The target is the copper tolerance protein from Castellaniella, possibly a single domain of it.

Target sequence: MPAHAPAHTPAHAQEHAQPERVIEIAMDDAMRFHPDRIPVRPGETVRLRLHNAGRLSHEFVLGKLDEILAHAQEMRAHPGMPAHHEANALTLEPGRSGELVWTFGQPGTLDFACTIPGHYEAGMRGQFLIE

Starting antibody Fv, numbered sequentially along each chain: VH: EVQLQESGPSLVKPSQTLSLTCSVTGDSISIYAWSWIRKFPGNKLEYMGYITADGRTEYHPSLKSRISITRDTSKNQYYLQLNSVTTEDTATYYCASLLYLVWGAGTTVTVSS VL: DIVLTQSPATLSVTPGDSVSLSCRASQSVHFFLHWYQQKSHESPRLLIKYANILESGIPSRFSGSGSGTDFTLSINSVETEDFGMYFCQQSFQAPFTFGGGTKLEIK

The two are predicted to dock like this:
């Protein structure tokens, strides 16, 4: 039976884990994520560093499109809901920054968007390309 | 409150360029996205396109070869140009906020010889 | 292009009747469906945004429902000022499109 442990890491070489890749994503009032198309590898874990450079609140919601849009509907139905979801979402007030850590799965695409009314329609969305 | 007002000629000859201005008050066009929509005789509505705050445009495919949407943020105005018009371009033209879903009063343009 | 089909084309009613107007999309627009009213010689007025959110200042007798491809605008107890044209519009996928309209007229 193959080991159910991840790839072997020699103990004496690893006082700390391999550095996570950091991907910086800016959000602005032109209704853009910058960058908005981001290549990643299957199984890769990254630190997503989000910054709202605008004067409006913006949202980063990560998932399949249907899941992102279901999130947006639920937030409208429950106005007291927290500003972000635990693992896959951040809402950032003007000038604020935040981080998500994400491990990408099988090859394909994974969407992200701002689902604040009007922002998605104006093109505030992007994709991870898992290749 | 955001308000939009169209201005431009009410009569344009075939083959000429239709040029309209949208004046925006109550918010800055340097953020969000801003649209042009027209209503034909017979009540058919067509979403012509929009311009984003960074100058990107999205146009209806049937108009892509003839349409230009531009802006002047210093005047808080954005513009429609429609080239090579025909009588089928006779319509009421509206500017609209994509974000707020608020429309201007509209301006009727007749294309006639 | 996403085609929006509104039905009926004309709806004749007496004030006090309750009515439903249909908008069907040729493919899913999720909740990106808006309803407008347009009276003669006026610009369109937003009634319902994002399928079911009542716009501020719109009477509560208006409501919207549906998601995906099938949407309904309901008017509970039609009033005389409600007669006019009603349009749906999708903002999910460019080019954004409108339905052909439903005329609400006095019987």
């Amino acid at each position: 039976m193959p080991a159910h442990a991840p790839a072997h890491t020699p103990a004496h070489a690893q006082e700390h884990a391999q550095p996570e890749r950091v991907i910086e994503i800016a959000m602005d009032d032109a209704m853009r994520f910058h960058p908005d198309r981001i290549p990643v590898r299957p199984g890769e874990t990254v630190r997503l560093r989000l910054h709202n450079a605008g004067r409006l609140s913006h949202e980063f919601v990560l998932g399949k499109l249907d899941e992102i849009l279901a999130h947006a509907q639920e937030m409208r139905a429950h106005p007291g809901m927290p500003a972000h979801h635990e693992a896959n979402a951040l809402t950032l007030e003007p000038g604020r920054s935040g981080e998500l850590v994400w491990t990408f799965g099988q090859p394909g695409t994974l969407d992200f968007a701002c689902t604040i009314p009007g922002h998605y329609e104006a093109g505030m969305r992007g994709q991870f390309l898992i290749e | 409150e955001v308000q939009l007002q169209e201005s431009g000629p009410s009569l344009v000859k075939p083959s000429q360029t239709l040029s309209l201005t949208c004046s925006v008050t109550g918010d800055s066009i340097s953020i969000y996205a801003w649209s042009w929509i027209r209503k034909f005789p017979g009540n058919k509505l067509e979403y012509m396109g929009y311009i984003t705050a960074d100058g990107r445009t999205e146009y209806h495919p049937s108009l892509k070869s003839r349409i230009s949407i531009t802006r002047d943020t210093s005047k808080n105005q954005y513009y429609l140009q429609l080239n090579s018009v025909t009588t089928e371009d006779t319509a009421t033209y509206y500017c609209a906020s994509l974000l707020y879903l608020v429309w201007g009063a509209g301006t009727t343009v007749t294309v006639s010889s | 292009d996403i085609v929006l089909t509104q039905s009926p084309a004309t709806l004749s009613v007496t004030p006090g009747d309750s009515v439903s107007l249909s908008c069907r999309a040729s493919q899913s627009v999720h909740f990106f469906l808006h309803w407008y009213q347009q009276k003669s010689h006026e610009s369109p007025r937003l009634l319902i945004k994002y399928a079911n959110i009542l716009e501020s200042g719109i009477p509560s007798r208006f409501s919207g429902s549906g998601s995906g491809t099938d949407f309904t605008l309901s008017i509970n107890s039609v009033e005389t000022e409600d007669f006019g044209m009603y349009f749906c519009q999708q903002s999910f996928q460019a080019p954004f499109t409108f339905g052909g309209g439903t005329k609400l007229e006095i019987k």

All structures and binding changes here are computed predictions, not measurements.

The first candidate is heavy Y32->L + heavy R56->K + light Y50->F. Heavy Y32 contacts target D29, M31 and L56, heavy R56 sits near target R32, and light Y50 touches target P117 and hydrogen-bonds to G118 and E121. With these installed, predicted binding is far weaker, and the starting design remains the template. No reliable pose emerges. Losing the light Y50 hydroxyl may contribute, but its effect is not isolated.

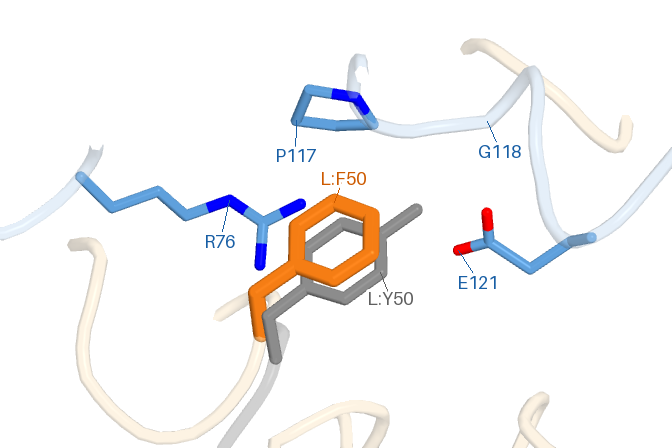
Light Y50->F beside target P117, G118 and E121, with the old side chain gray, the new one orange and the target blue. Dashes in these pictures mark polar contacts in a single prediction; the text counts only contacts that most of the models share.

Light S91->M replaces a serine that grazes target E121. The computed verdict is improvement, and this becomes the template. Methionine also only grazes E121, so direct contact does not explain the gain. Elsewhere, heavy Y50 gains packing and a hydrogen bond at target A122 while other heavy contacts rearrange, suggesting an indirect effect on how the Fv sits.

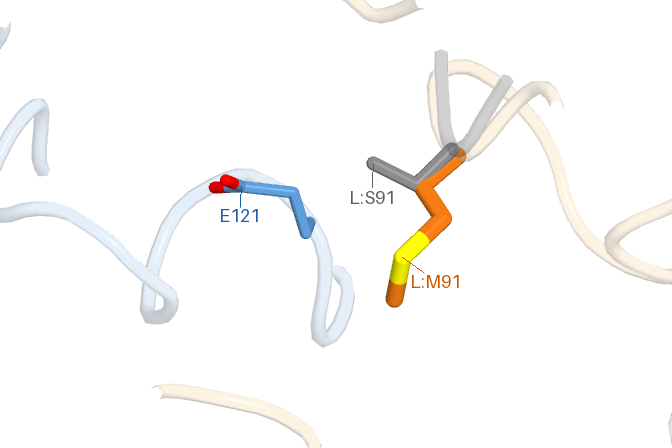
Light S91->M beside target E121.

Heavy L98->I + light I53->Q alters residues resting on target G118 and on target R76 and A77, respectively. Checked in silico, it looks like a downgrade. Both replacements barely reach those partners, so looser packing is the likely cost.

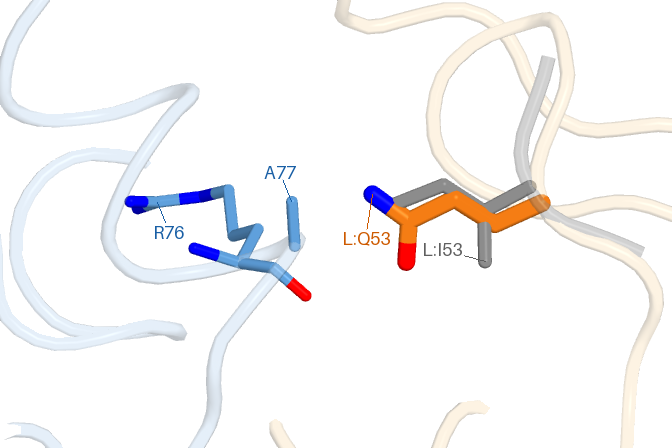
Light I53->Q beside target R76 and A77.

Next is heavy Y50->D + heavy A53->L + light I53->S. Heavy Y50 holds target A122, heavy A53 skims target D29, R55 and L56, and light I53 lies against target R76 and A77. In simulations, this candidate binds much less favorably than the template. It has no dependable pose, plausibly because two packing side chains become small and polar at once.

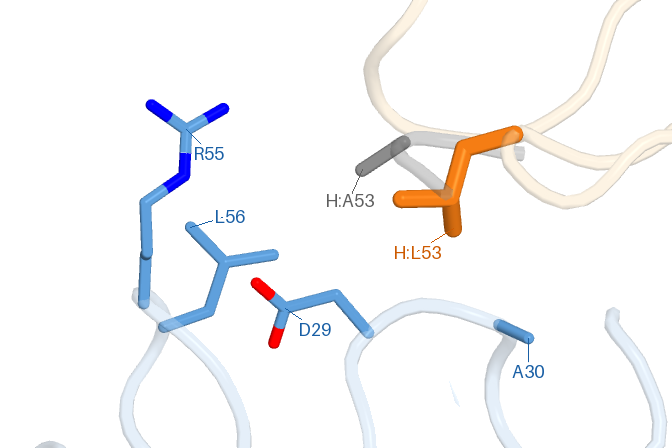
Heavy A53->L near target D29, A30, R55 and L56.

In heavy I31->S + heavy D54->S, the isoleucine touches target L56, and the aspartate lies against target D29 and A30, close to D28. Predicted binding is improved, and both mutations join the template. Heavy S31 makes no steady contact, while heavy S54 hydrogen-bonds to the backbone of target D29 and A30. Removing a negative charge beside an acidic loop probably helps.

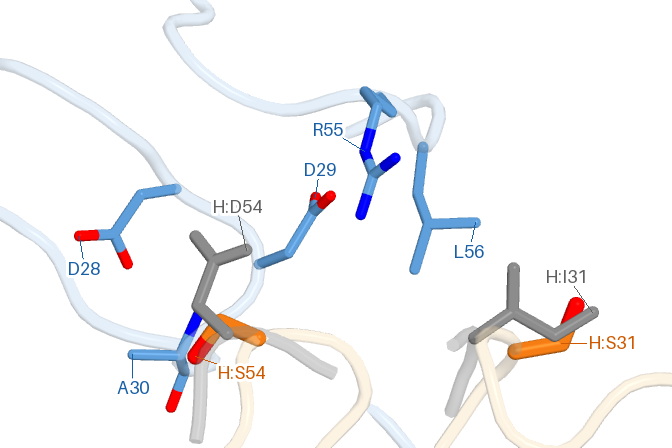
Heavy D54->S and I31->S near target D28, D29, A30 and L56.

Heavy T52->V + heavy S54->D + light F92->G changes two residues on the target D29–A30 loop and a ring against target Y120. With these in place, the model expects an inferior binder. Heavy V52 adds contact with target M31, but heavy D54 loses the bond to target A30, and light G92 gives up Y120. The returning charge and the missing ring are both plausible costs.

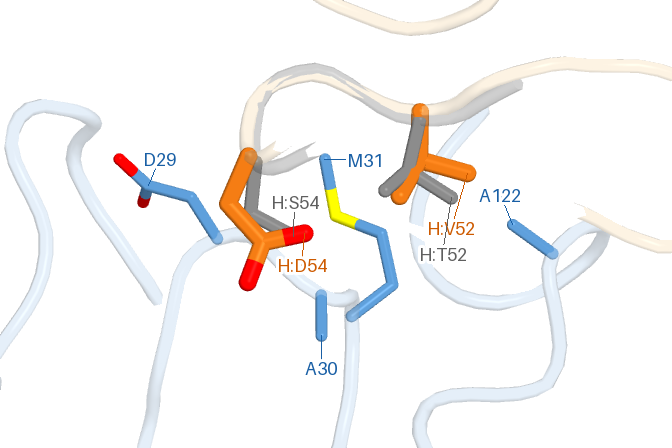
Heavy S54->D and T52->V near target D29, A30 and M31.

Light F96->D replaces a ring that only brushes target E121. The predicted verdict is impairment. The aspartate finds no steady partner, and heavy R56 loses contacts with target R32 and A122. The ring may support neighboring loops, and an acid near E121 may be unwelcome.

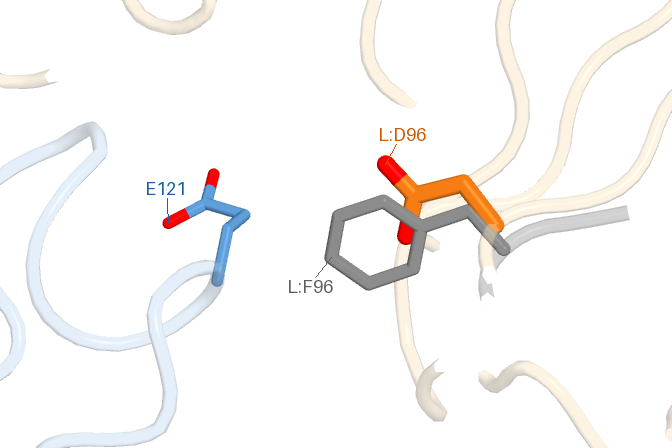
Light F96->D beside target E121.

Heavy A53->R + heavy L99->Y + light F92->V alters a glancing contact with target D29, M31 and L56, plus packing on target P117 and Y120. In silico, it looks like a step down. Heavy R53 forms a salt bridge with target D29, and heavy Y99 keeps P117. However, heavy S54 loses its backbone bond to D29 and light V92 misses Y120, which may outweigh the new charge pair.

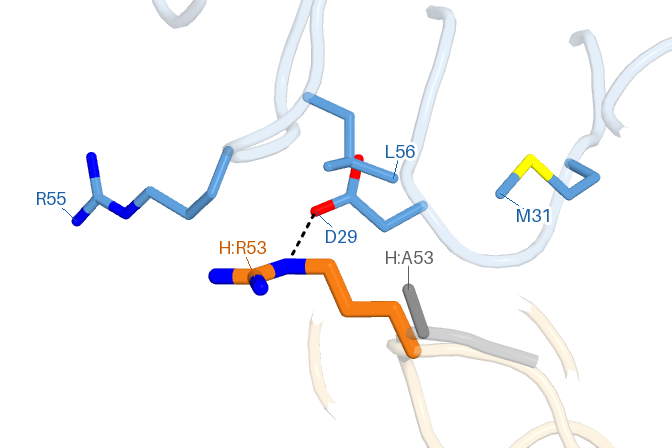
Heavy A53->R near target D29, M31, R55 and L56.

In heavy S54->N + light F31->D, the serine bonds to target D29 and A30, and the phenylalanine spans target helix residues L69, A72, Q73 and R76. The modelled complex is less favorable than the template. Heavy N54 loses the D29 bond, and light D31 trades broad packing for a salt bridge to target R76, apparently a poor exchange.

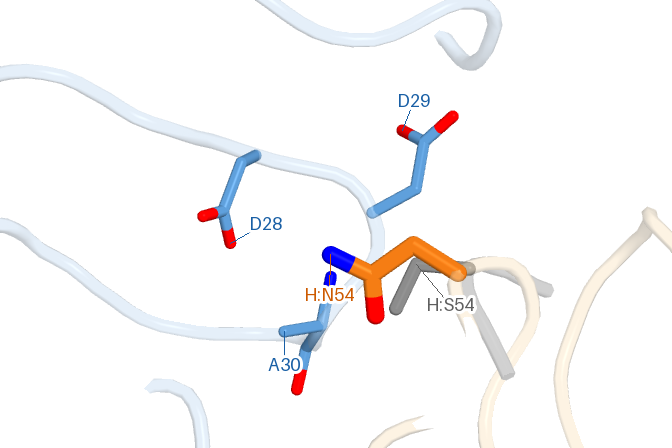
Heavy S54->N near target D28, D29 and A30.

Heavy Y32->G + heavy T52->V + heavy A53->P changes a threonine on target A30 and two residues now only skimming the region around target M31 and L56. Computed binding improves, and all three are carried forward. Heavy G32 has no steady contact, heavy V52 covers target A30 and M31, and heavy P53 settles against M31 and L56. Compact nonpolar side chains seem to suit this patch, and proline may stiffen the loop, though no single mutation can be credited.

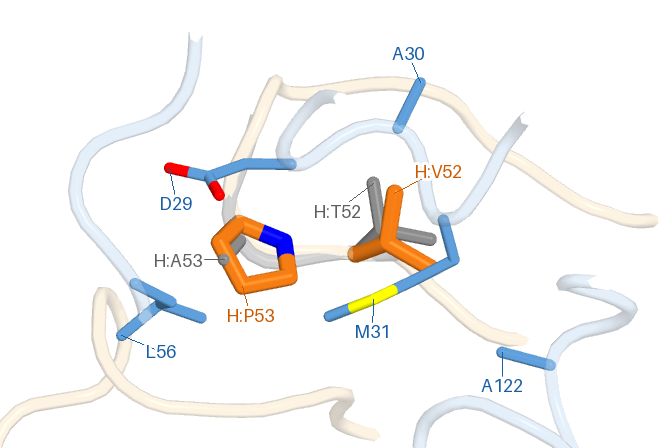
Heavy T52->V and A53->P near target A30, M31 and L56.

Next comes heavy V52->R + heavy R56->E + light Y50->D. Heavy V52 covers target A30 and M31, heavy R56 bonds to the target A30 and A122 backbones, and light Y50 contacts target R76 and E121. The resulting binder is predicted to be inferior. Heavy E56 and light D50 form salt bridges with target R32 and R76, and heavy R52 takes over the backbone bonds. But R52 and D50 each sit near a like charge, and heavy S54 loses both hydrogen bonds, probably outweighing the gains.

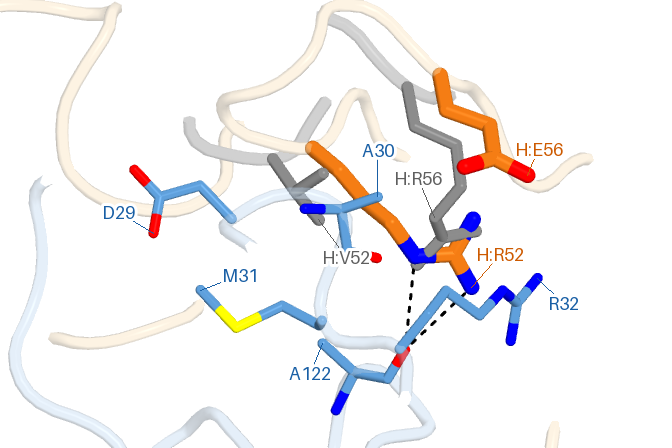
Heavy V52->R and R56->E near target A30, M31, R32 and A122.

Light F31->M replaces the ring spanning target L69, A72, Q73 and R76. The computed verdict is essentially no change, so the template stays. Methionine retains only A72 and Q73, but new bonds from light Y50 and N52 to Q73 may compensate.

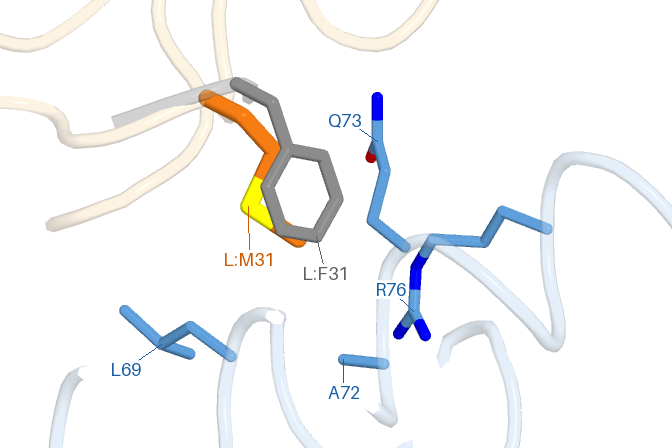
Light F31->M beside target L69, A72, Q73 and R76.

In heavy L98->M + light F32->L + light M91->F, heavy L98 rests on target G118, light F32 contacts target L69, Y120 and E121, and light M91 grazes E121. In silico, this is a major downgrade. The replacements keep or extend their contacts, but light F31 loses target L69 and A72, and heavy S54 loses its bond to target A30. Reshaping the center may unsettle both flanks.

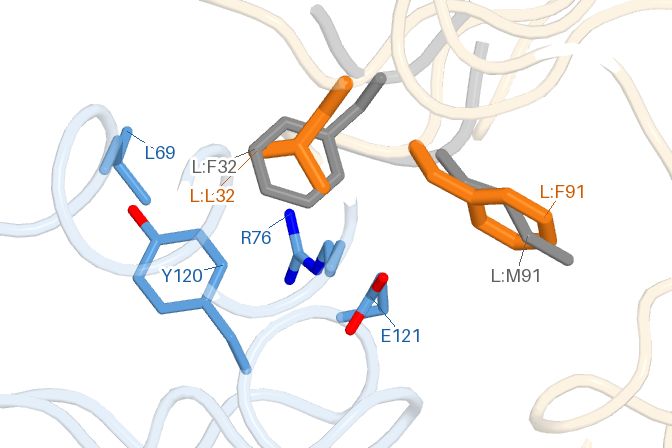
Light F32->L and M91->F near target L69, Y120 and E121.

Heavy S30->R changes a serine just within reach of target L56. In simulations, it binds about as favorably as the template and is not adopted. Arginine makes no lasting contact, consistent with a peripheral position, although heavy S54 loses its bond to target A30.

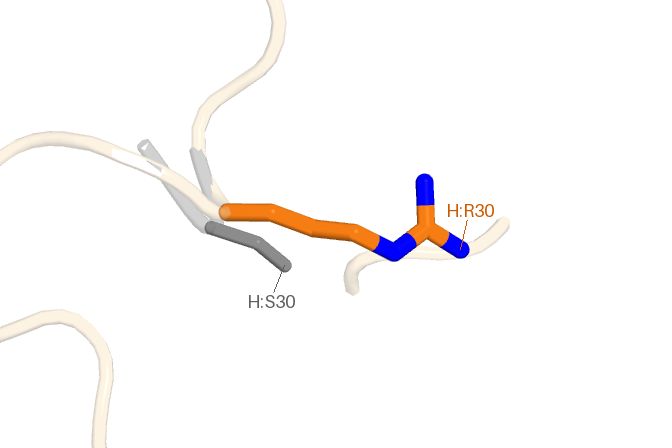
Heavy S30->R, with no target residue close enough to draw.

Light F31->R + light Y50->T + light I53->P replaces three residues that together cover the target from L69 to A77, with light Y50 also bonding to target E121. Predicted binding is severely impaired. The pose shifts, leaving light R31 bonded to target Q73 and the other two barely reaching it. Stripping the helix of its packing partners is the likely cause.

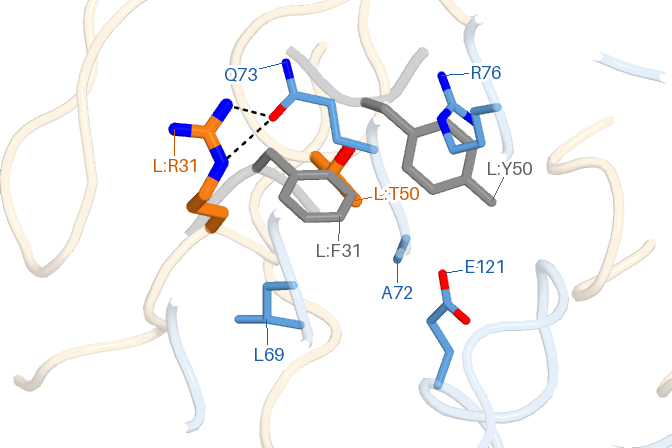
Light F31->R and Y50->T near target L69, A72, Q73, R76 and E121.

Light F32->Y + light Y50->W + light F96->L alters three rings around target E121, with light F32 also on target L69 and Y120, and light Y50 on target R76. The model expects a far inferior binder. Light Y32 and W50 retain those contacts, while light L96 has no steady partner. Heavy S54 loses its bond to target A30 and light I53 loses target A77, but the contacts do not explain so large a drop.

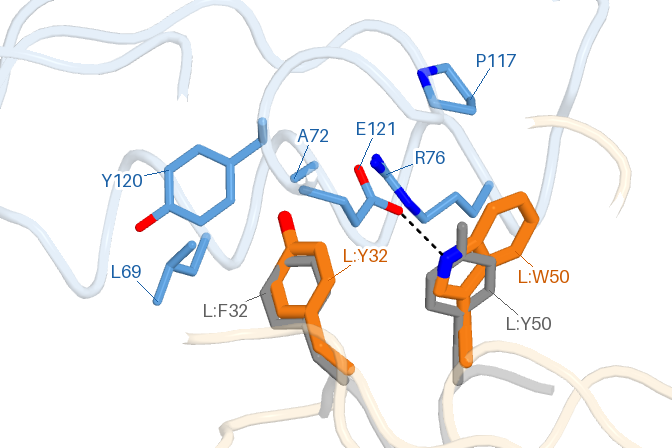
Light F32->Y and Y50->W near target L69, R76, Y120 and E121.

The best design is the template carrying heavy I31->S + Y32->G + T52->V + A53->P + D54->S and light S91->M. It has a confidently modelled interface and is predicted to bind far better than the start.

Final sequence: VH: EVQLQESGPSLVKPSQTLSLTCSVTGDSISSGAWSWIRKFPGNKLEYMGYIVPSGRTEYHPSLKSRISITRDTSKNQYYLQLNSVTTEDTATYYCASLLYLVWGAGTTVTVSS VL: DIVLTQSPATLSVTPGDSVSLSCRASQSVHFFLHWYQQKSHESPRLLIKYANILESGIPSRFSGSGSGTDFTLSINSVETEDFGMYFCQQMFQAPFTFGGGTKLEIK

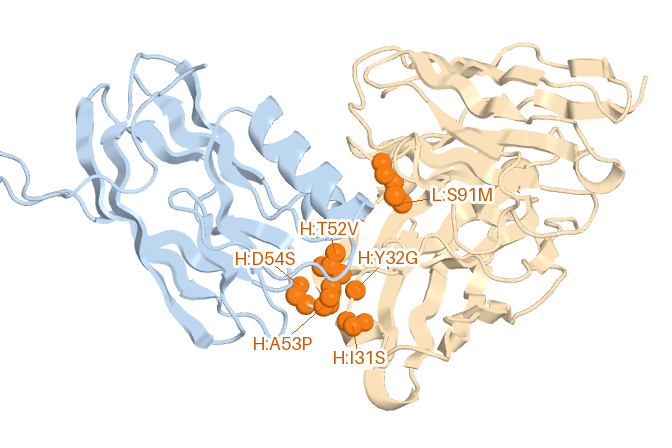
The final complex, with the target pale blue, the binder pale orange and side chains that differ from the start as orange spheres.

The predictions favor compact residues in heavy CDR-H2 against target D29, A30, M31 and L56: nonpolar V52 and P53 for packing, and small, neutral S54 for backbone hydrogen bonds. Heavy Y50 and R56 hold the target A122 backbone, heavy E58 pairs with target R32, and heavy L98 and L99 cover target G118 and P117.

On the light chain, they favor hydrophobic and aromatic coverage of the target helices: F31 and I53 along target L69 to A77, F32 and F92 on target Y120, and Y50 against target R76 while bonding to E121. Methionine is tolerated at light 31 and preferred over serine at light 91. Light F96 is worth keeping despite its slight contact.

The predictions discourage acids near target D28 or E121, trading packing for salt bridges, and resizing the rings around E121. Most of these preferences come from combined mutations, so they are firmer for each patch than for any one residue.